# Shaping a minibinder against a YbjN domain-containing protein

The starting design is an 84-residue helical minibinder: MLNEKQEEVLEEFVDNLFEHGAIRDREKALEKIRESLSKNLKSEDGLIEFYSELAEEYGLNLVAVYGPEDIVDFFEEALENADQ

Its target is a YbjN domain-containing protein: MSPADVVRTWLEDNEIAFEETEEGTFSFSLPGEKKLQTPVRLDLGPHALGVHAFVCRRPDEEFERVYRWLLERNMRMYAVAFGIDHHGDIYLDARLPLSSVTTDDLDRLLGSVLTYADEAFNTILELGFESSIRKEWAWRIERGESTANLEAFRGWLEQ

This is the structural model for those sequences.
Amino acid sequence: MSPADVVRTWLEDNEIAFEETEEGTFSFSLPGEKKLQTPVRLDLGPHALGVHAFVCRRPDEEFERVYRWLLERNMRMYAVAFGIDHHGDIYLDARLPLSSVTTDDLDRLLGSVLTYADEAFNTILELGFESSIRKEWAWRIERGESTANLEAFRGWLEQ
Amino acid sequence: MLNEKQEEVLEEFVDNLFEHGAIRDREKALEKIRESLSKNLKSEDGLIEFYSELAEEYGLNLVAVYGPEDIVDFFEEALENADQ
């Protein structure tokens, strides 16, 4: 099977809707519990499959705390790493040699991408977006609106 | 209610939310977001209310893609056209 056929097989076996371009680019999303959708782009190159998953936008604040946390977590992660693009947006990134593009290796790699993105999501937001979350909370309280969307952070919002 | 330019900006906004994983169903989100934007696209304060309504619906998944200032910037042209 070609590397592209392996990718298609994995996506179809997992019932994941995807778009494919003639340039060997596959775009799809992985559903999570905390981060509801993790968009992924796969790029087939001549030597490797590139994996790029969007986690969240550039943090509003506390860059040192956020980036230190990400770097420390990278040391414990399977085959993927957190990184930032030139805008500071946070991604999970990996490259898989073409000889390692098998359904088993994809399953492990992309399962890890989903797990790491979903597990890190609330922590990243708590560390780097506290000011925005507190402003939203205060705005809703002032206007007498629901705060249900922020329930996960109630503990530290009420401190 | 929204003019042609405002509708174009709305669709781009919803496309960006979908592409960055903030929403699951583009068409359902487009309908709901259009309703909220139509009600609130009157001033900068209106755009902040719009953000709050979206944050109620989409939670932290919205915060992960846009902050309130990004919303104001995104719809700045649409707001200016509403004044004309």

Binder helix 4 sets L60, V63 and A64 against a hydrophobic target surface that includes F121, L125, F129, I133 and F153. Binder N61 hydrogen-bonds to the backbone of target K34 and L36, while the backbone of binder V63 and A64 bonds to target R57. On helix 3, binder E49 and E56 form salt bridges with target R143 and R140, respectively. Binder H20 rests on target F54, and binder R24 on target Q37.

All structures and binding outcomes here are computed, not measured. Each mutant is built on and compared with the incumbent, the best design so far.

## 1. I48S and A55V

The I48S/A55V mutant is predicted to engage the target more strongly than the starting design. On helix 3, serine 48 gives up isoleucine's contact with target W139. Valine 55 keeps the backbone hydrogen bond to target N149, and its larger side chain reaches target E136. The added packing may help, although neither swap is tested alone. Both carry forward.

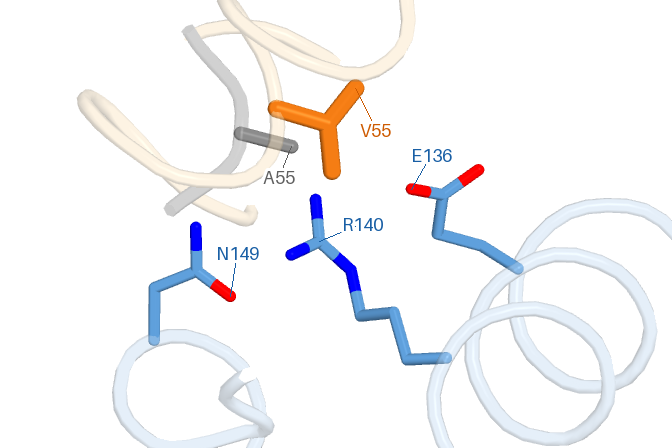
Binder A55V, with the old side chain gray, the new one orange, and target E136, R140 and N149 blue. Each close-up shows one of several predicted models, with close polar atoms joined by dashes; the text goes by what most predictions agree on, which may be fewer bonds.

## 2. I23Q and L60M

Predicted binding under I23Q and L60M is greatly impaired. Loop residue 23 still only grazes target Q37. Methionine 60 keeps leucine's contacts with target L125, I133 and F153 and adds L150, but binder V63 loses target L125. The longer side chain may disturb its neighbour's fit.

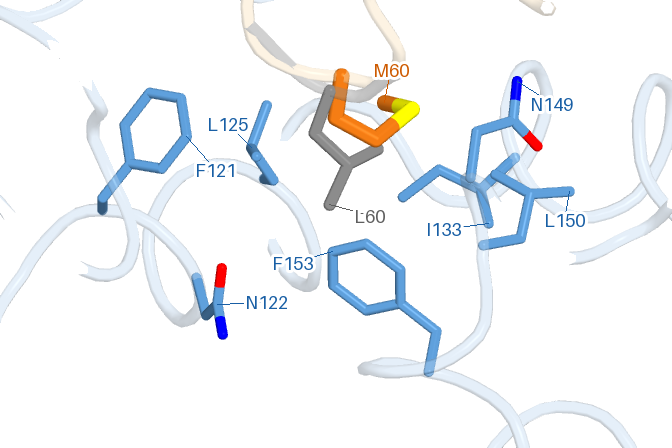
L60M among target L125, I133, L150 and F153.

## 3. G21T and V55W

Mutant G21T/V55W shows a large predicted affinity loss. Previously, loop residue G21 skimmed target Q37 and P39, and binder V55 lay against target E136. The mutant cannot be placed reliably, so crowding by the larger side chains is only a guess.

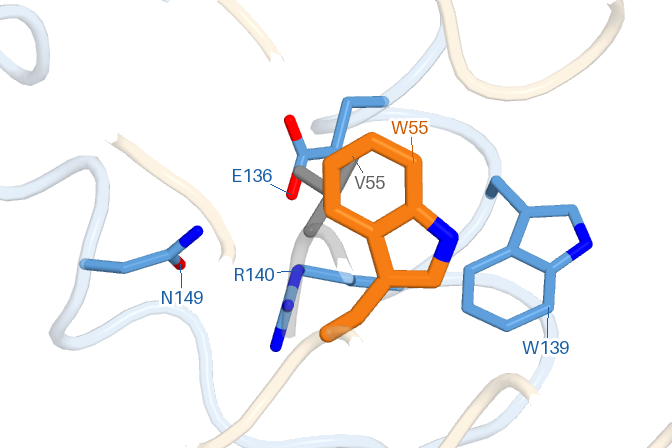
V55W with target E136, W139, R140 and N149.

## 4. R24M and V63T

The R24M/V63T mutant is predicted to bind far less strongly than the incumbent. Loop residue 24 keeps target Q37 but loses L36. Threonine 63 retains the backbone bond to target R57 yet loses target L125 and F129. Threonine is about valine's size, which suggests that its hydroxyl suits this oily patch poorly.

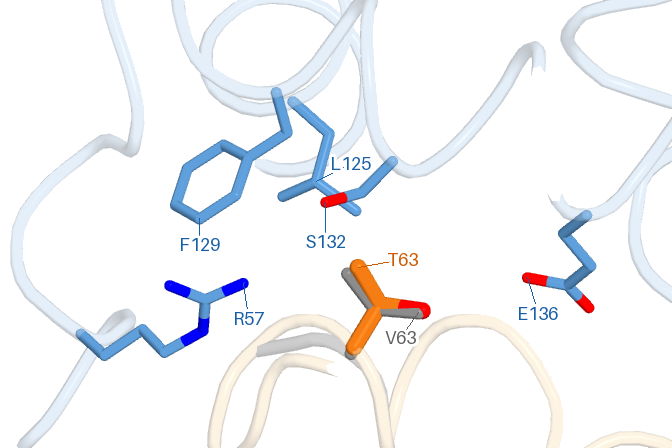
V63T beside target R57, L125 and F129.

## 5. E57Q and V63Y

Modelled binding under E57Q and V63Y is severely impaired. Residue 57, on helix 3, stays in marginal contact with target N149. Tyrosine 63 trades target L125 and F129 for I133, which binder L60 loses. The ring may be too large for valine's place.

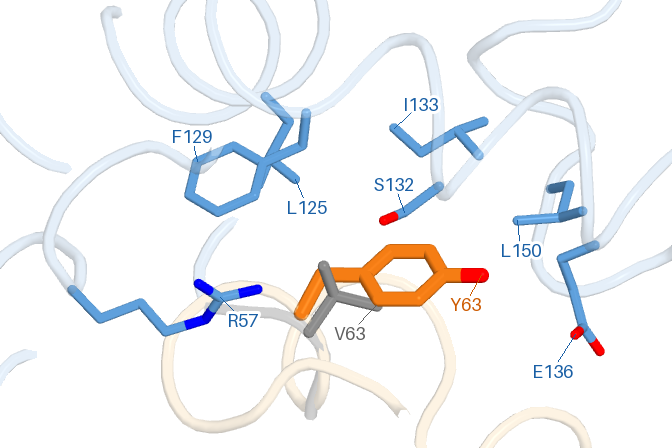
V63Y with target L125, F129 and I133.

## 6. H20F and I23N

Mutant H20F/I23N brings a steep drop in predicted affinity. In the incumbent, H20 on helix 1 leans on target F54, and binder I23 brushes target Q37. No dependable arrangement emerges for the mutant, so contacts cannot explain the loss.

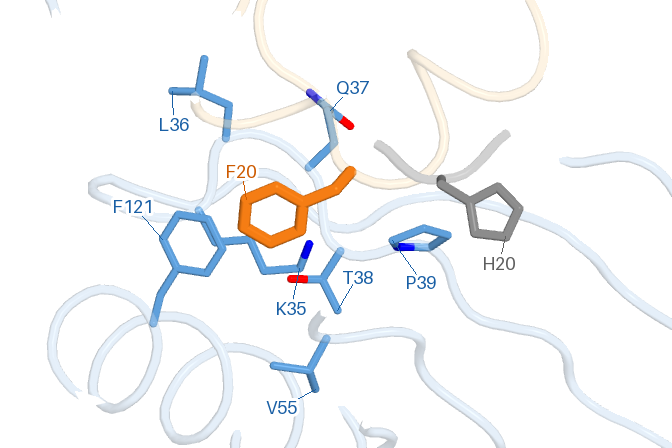
H20F laid onto the earlier design's pose, near target L36, Q37 and P39.

## 7. E57K and N61R

The E57K/N61R mutant is expected to engage the target much more weakly than the incumbent. Binder E57 was peripheral, but N61 bonded to the backbone of target K34 and L36. The new placement is uncertain, though a long, positive arginine may fit badly beside that loop's lysines.

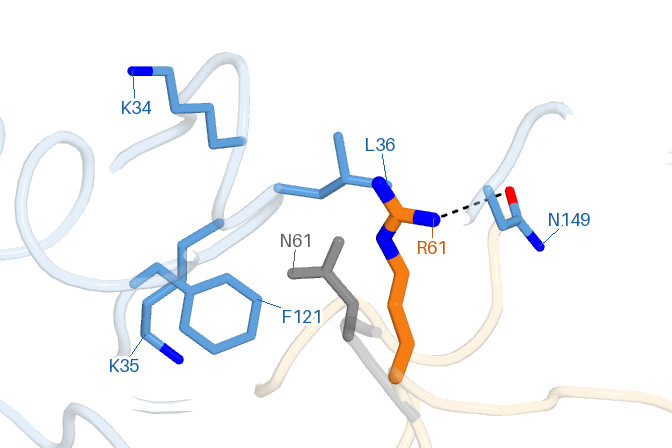
N61R with target K34, K35, L36 and F121.

## 8. E49L and A64V

Predicted binding under E49L and A64V is impaired. Uncharged leucine 49 loses the salt bridge to target R143, and the bridge from binder E56 to target R140 also goes. Valine 64 adds target L125 to alanine's contacts with C56 and F121. The extra packing apparently fails to repay the lost polar contacts.

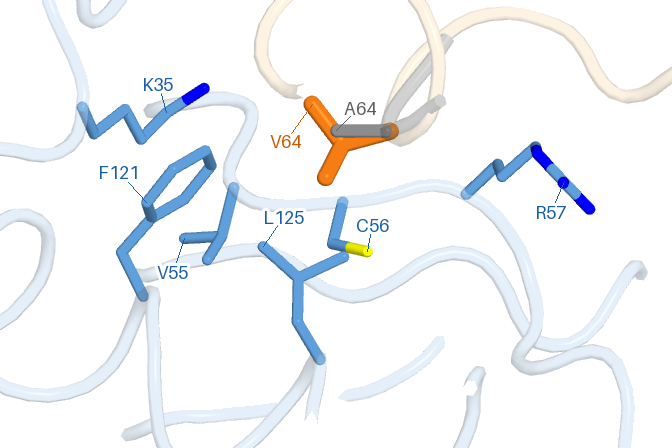
A64V among target C56, R57, F121 and L125.

## 9. E19H and V65L

Mutant E19H/V65L loses predicted affinity. Residue 19, on helix 1, stays at the fringe near target P39, while leucine 65, on helix 4, firms up a faint contact with target F54. Losses elsewhere may matter more: binder V63 leaves target L125, and binder S52 and E56 lose hydrogen bonds to target E136 and N149.

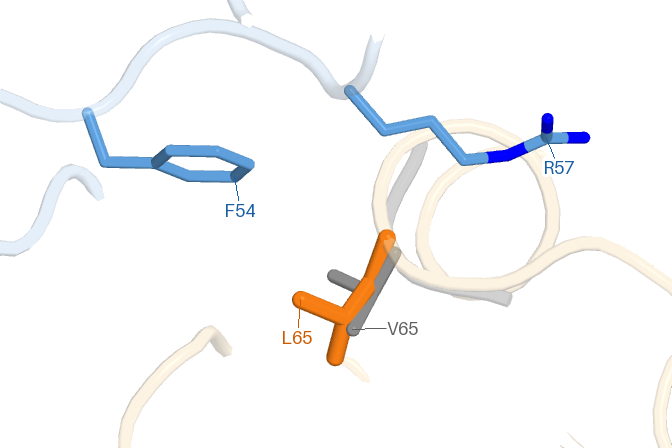
V65L beside target F54 and R57.

## 10. H20Y and V63L

The H20Y/V63L mutant is predicted to bind less strongly than the incumbent. Tyrosine 20 meets target F54 as histidine did. Leucine 63 keeps target F129 but exchanges L125 for S132 and I133, suggesting that shape matters here as well as hydrophobicity.

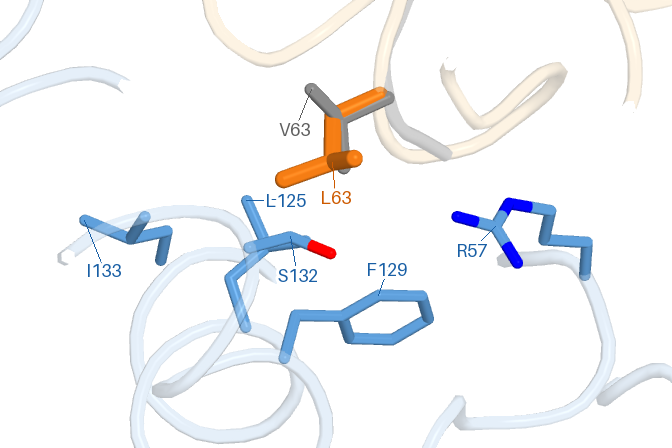
V63L with target L125, F129, S132 and I133.

## 11. R24Y and N61E

Computed binding under R24Y and N61E is sharply impaired. Tyrosine 24 loses arginine's contact with target L36. Glutamate 61 gains a salt bridge to target K35 but forfeits the hydrogen bonds to the backbone of target K34 and L36. Unlike an amide, a carboxylate cannot donate hydrogen bonds, which may be the difficulty.

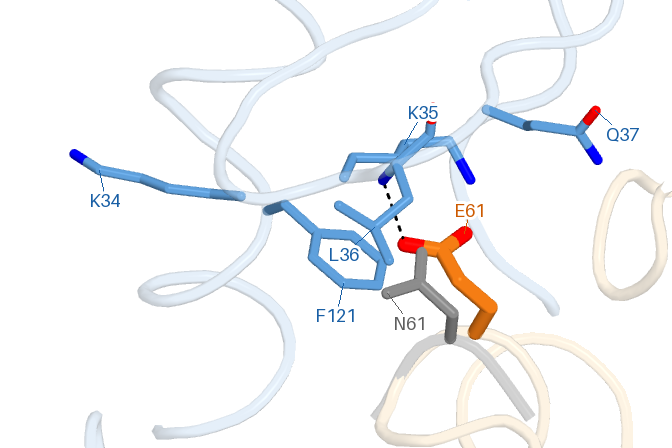
N61E near target K34, K35, L36 and F121.

## 12. L60P and V65I

Mutant L60P/V65I has lower predicted affinity. Proline 60 keeps target F153 and gains F121, but loses L125 and I133. Residue 65 remains peripheral, near target R57. Proline's short, rigid ring probably covers this surface less well than leucine.

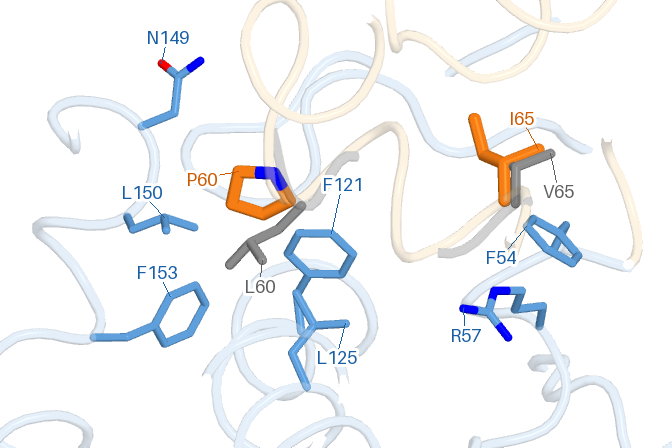
L60P and V65I with target F54, R57, F121, L125 and F153.

## 13. Y58Q and Y66H

The Y58Q/Y66H mutant is predicted to hold the target far more weakly than the incumbent. Residue 58, on helix 3, loses a glancing contact with target N149, and loop residue 66 still grazes target R57. Binder S52 loses its hydrogen bonds, but the contacts do not readily explain so large an effect.

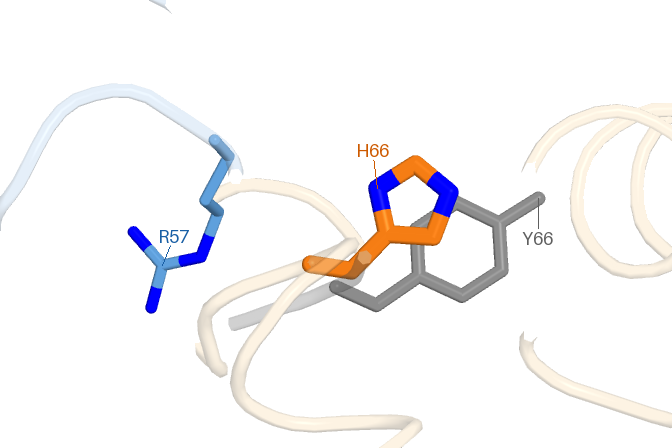
Y66H beside target R57.

## 14. A64D and G67E

Modelled binding under A64D and G67E is heavily impaired. Binder A64 sat against target C56 and F121, with loop residue G67 near target R57. The mutant has no trustworthy placement. Burying a charge at position 64 is a plausible cost, and glutamate 67 might be repelled by target D60.

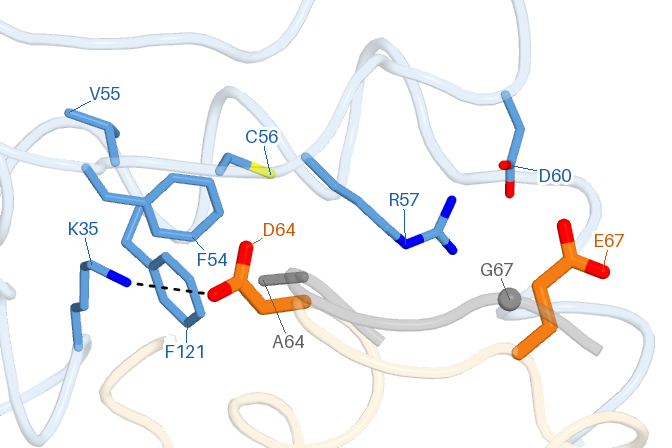
A64D and G67E with target C56, R57, D60 and F121.

## 15. L60F and V63S

Mutant L60F/V63S suffers a large predicted affinity loss. Phenylalanine 60 keeps target I133 and gains L150, but loses L125 and F153. Small, polar serine 63 retains only the backbone bond to target R57. Together they appear to strip away central hydrophobic packing.

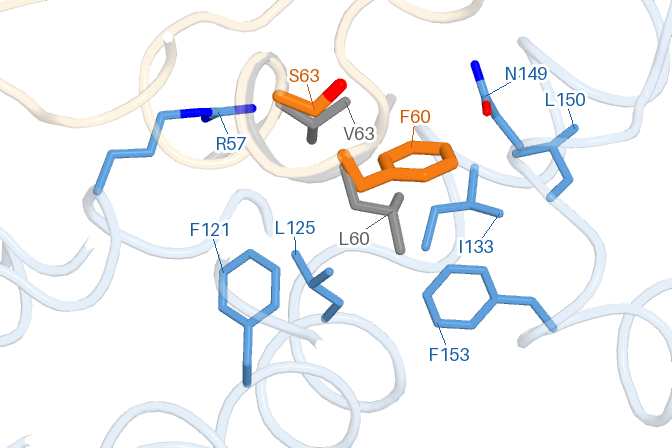
L60F and V63S among target R57, L125, I133, L150 and F153.

## 16. S52N and G67D

The S52N/G67D mutant is expected to bind far less strongly than the incumbent. On helix 3, asparagine 52 loses serine's contact with target W139 and its hydrogen bonds to target E136 and R140. Aspartate 67 reaches target R57 but lies near the like-charged target D60. Either change could contribute.

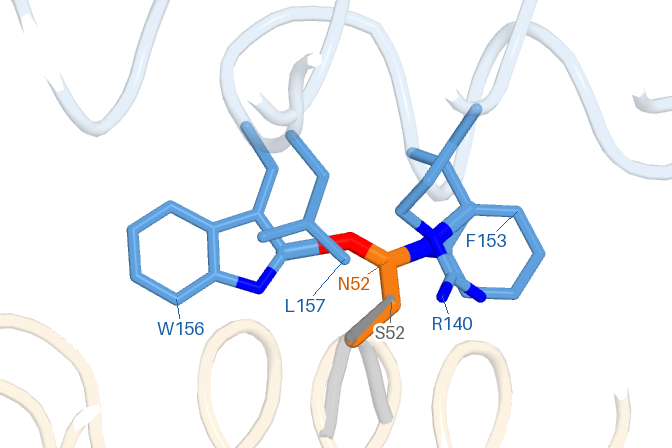
S52N, with the old binder laid onto the new pose, near target R140, F153, W156 and L157.

## 17. Y51M and N61Q

Predicted binding under Y51M and N61Q is greatly improved. Residue 51, on helix 3, has no stable target contact before or after. Glutamine 61 preserves the bonds to the backbone of target K34 and L36, still contacts L36 and F121, and adds K35.

The binder also shifts: its V55 and V63 gain target F153 and its L60 gains target W156, while its S52 releases target E136 and W139. The longer amide may allow better hydrophobic seating, although Y51M could act indirectly. Both swaps are kept.

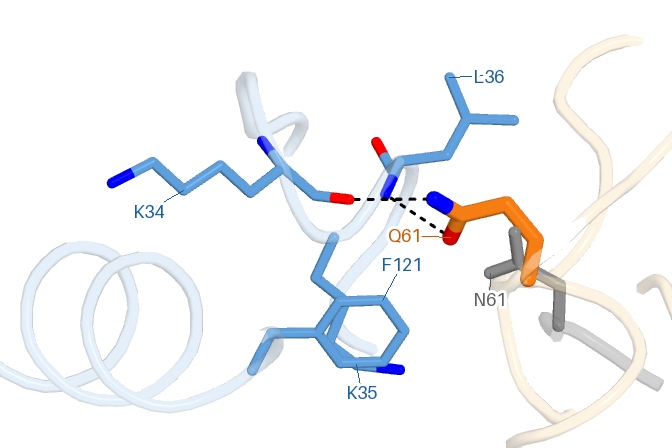
N61Q with target K34, K35, L36 and F121.

## What this target wants

The best design carries I48S, Y51M, A55V and N61Q, and is predicted to bind far better than the start, with a confidently modelled interface: MLNEKQEEVLEEFVDNLFEHGAIRDREKALEKIRESLSKNLKSEDGLSEFMSELVEEYGLQLVAVYGPEDIVDFFEEALENADQ

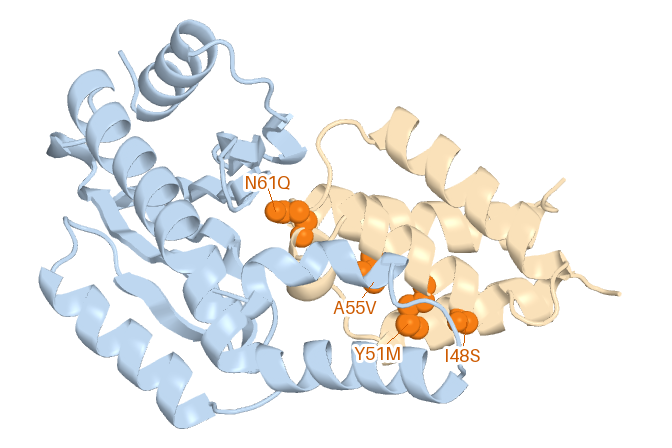
The final complex, with the target pale blue, the binder pale orange, and side chains that differ from the start as orange spheres.

The predictions favor an interface centred on binder helix 4, though paired swaps make each preference an inference. Leucine at 60 covers target L125, F153 and W156. Valine at 63 fits against target L125, F129 and F153, and a small alanine at 64 meets target F121. Both bond through their backbones to target R57. Position 61 favors a neutral amide, glutamine in the best design, that bonds to the backbone of target K34 and L36.

In support, binder V55 offers a compact hydrophobic side chain to target F153, binder H20 a ring to target F54, and binder R24 a long side chain to target L36 and Q37. Binder G21 pairs its backbone with that of target Q37.

The predictions argue against charge at binder positions 61 and 64, polar or larger side chains at 63, and replacing leucine at 60. They also caution against adding a contact at the expense of helix 4's hydrogen bonds or its packing around target L125.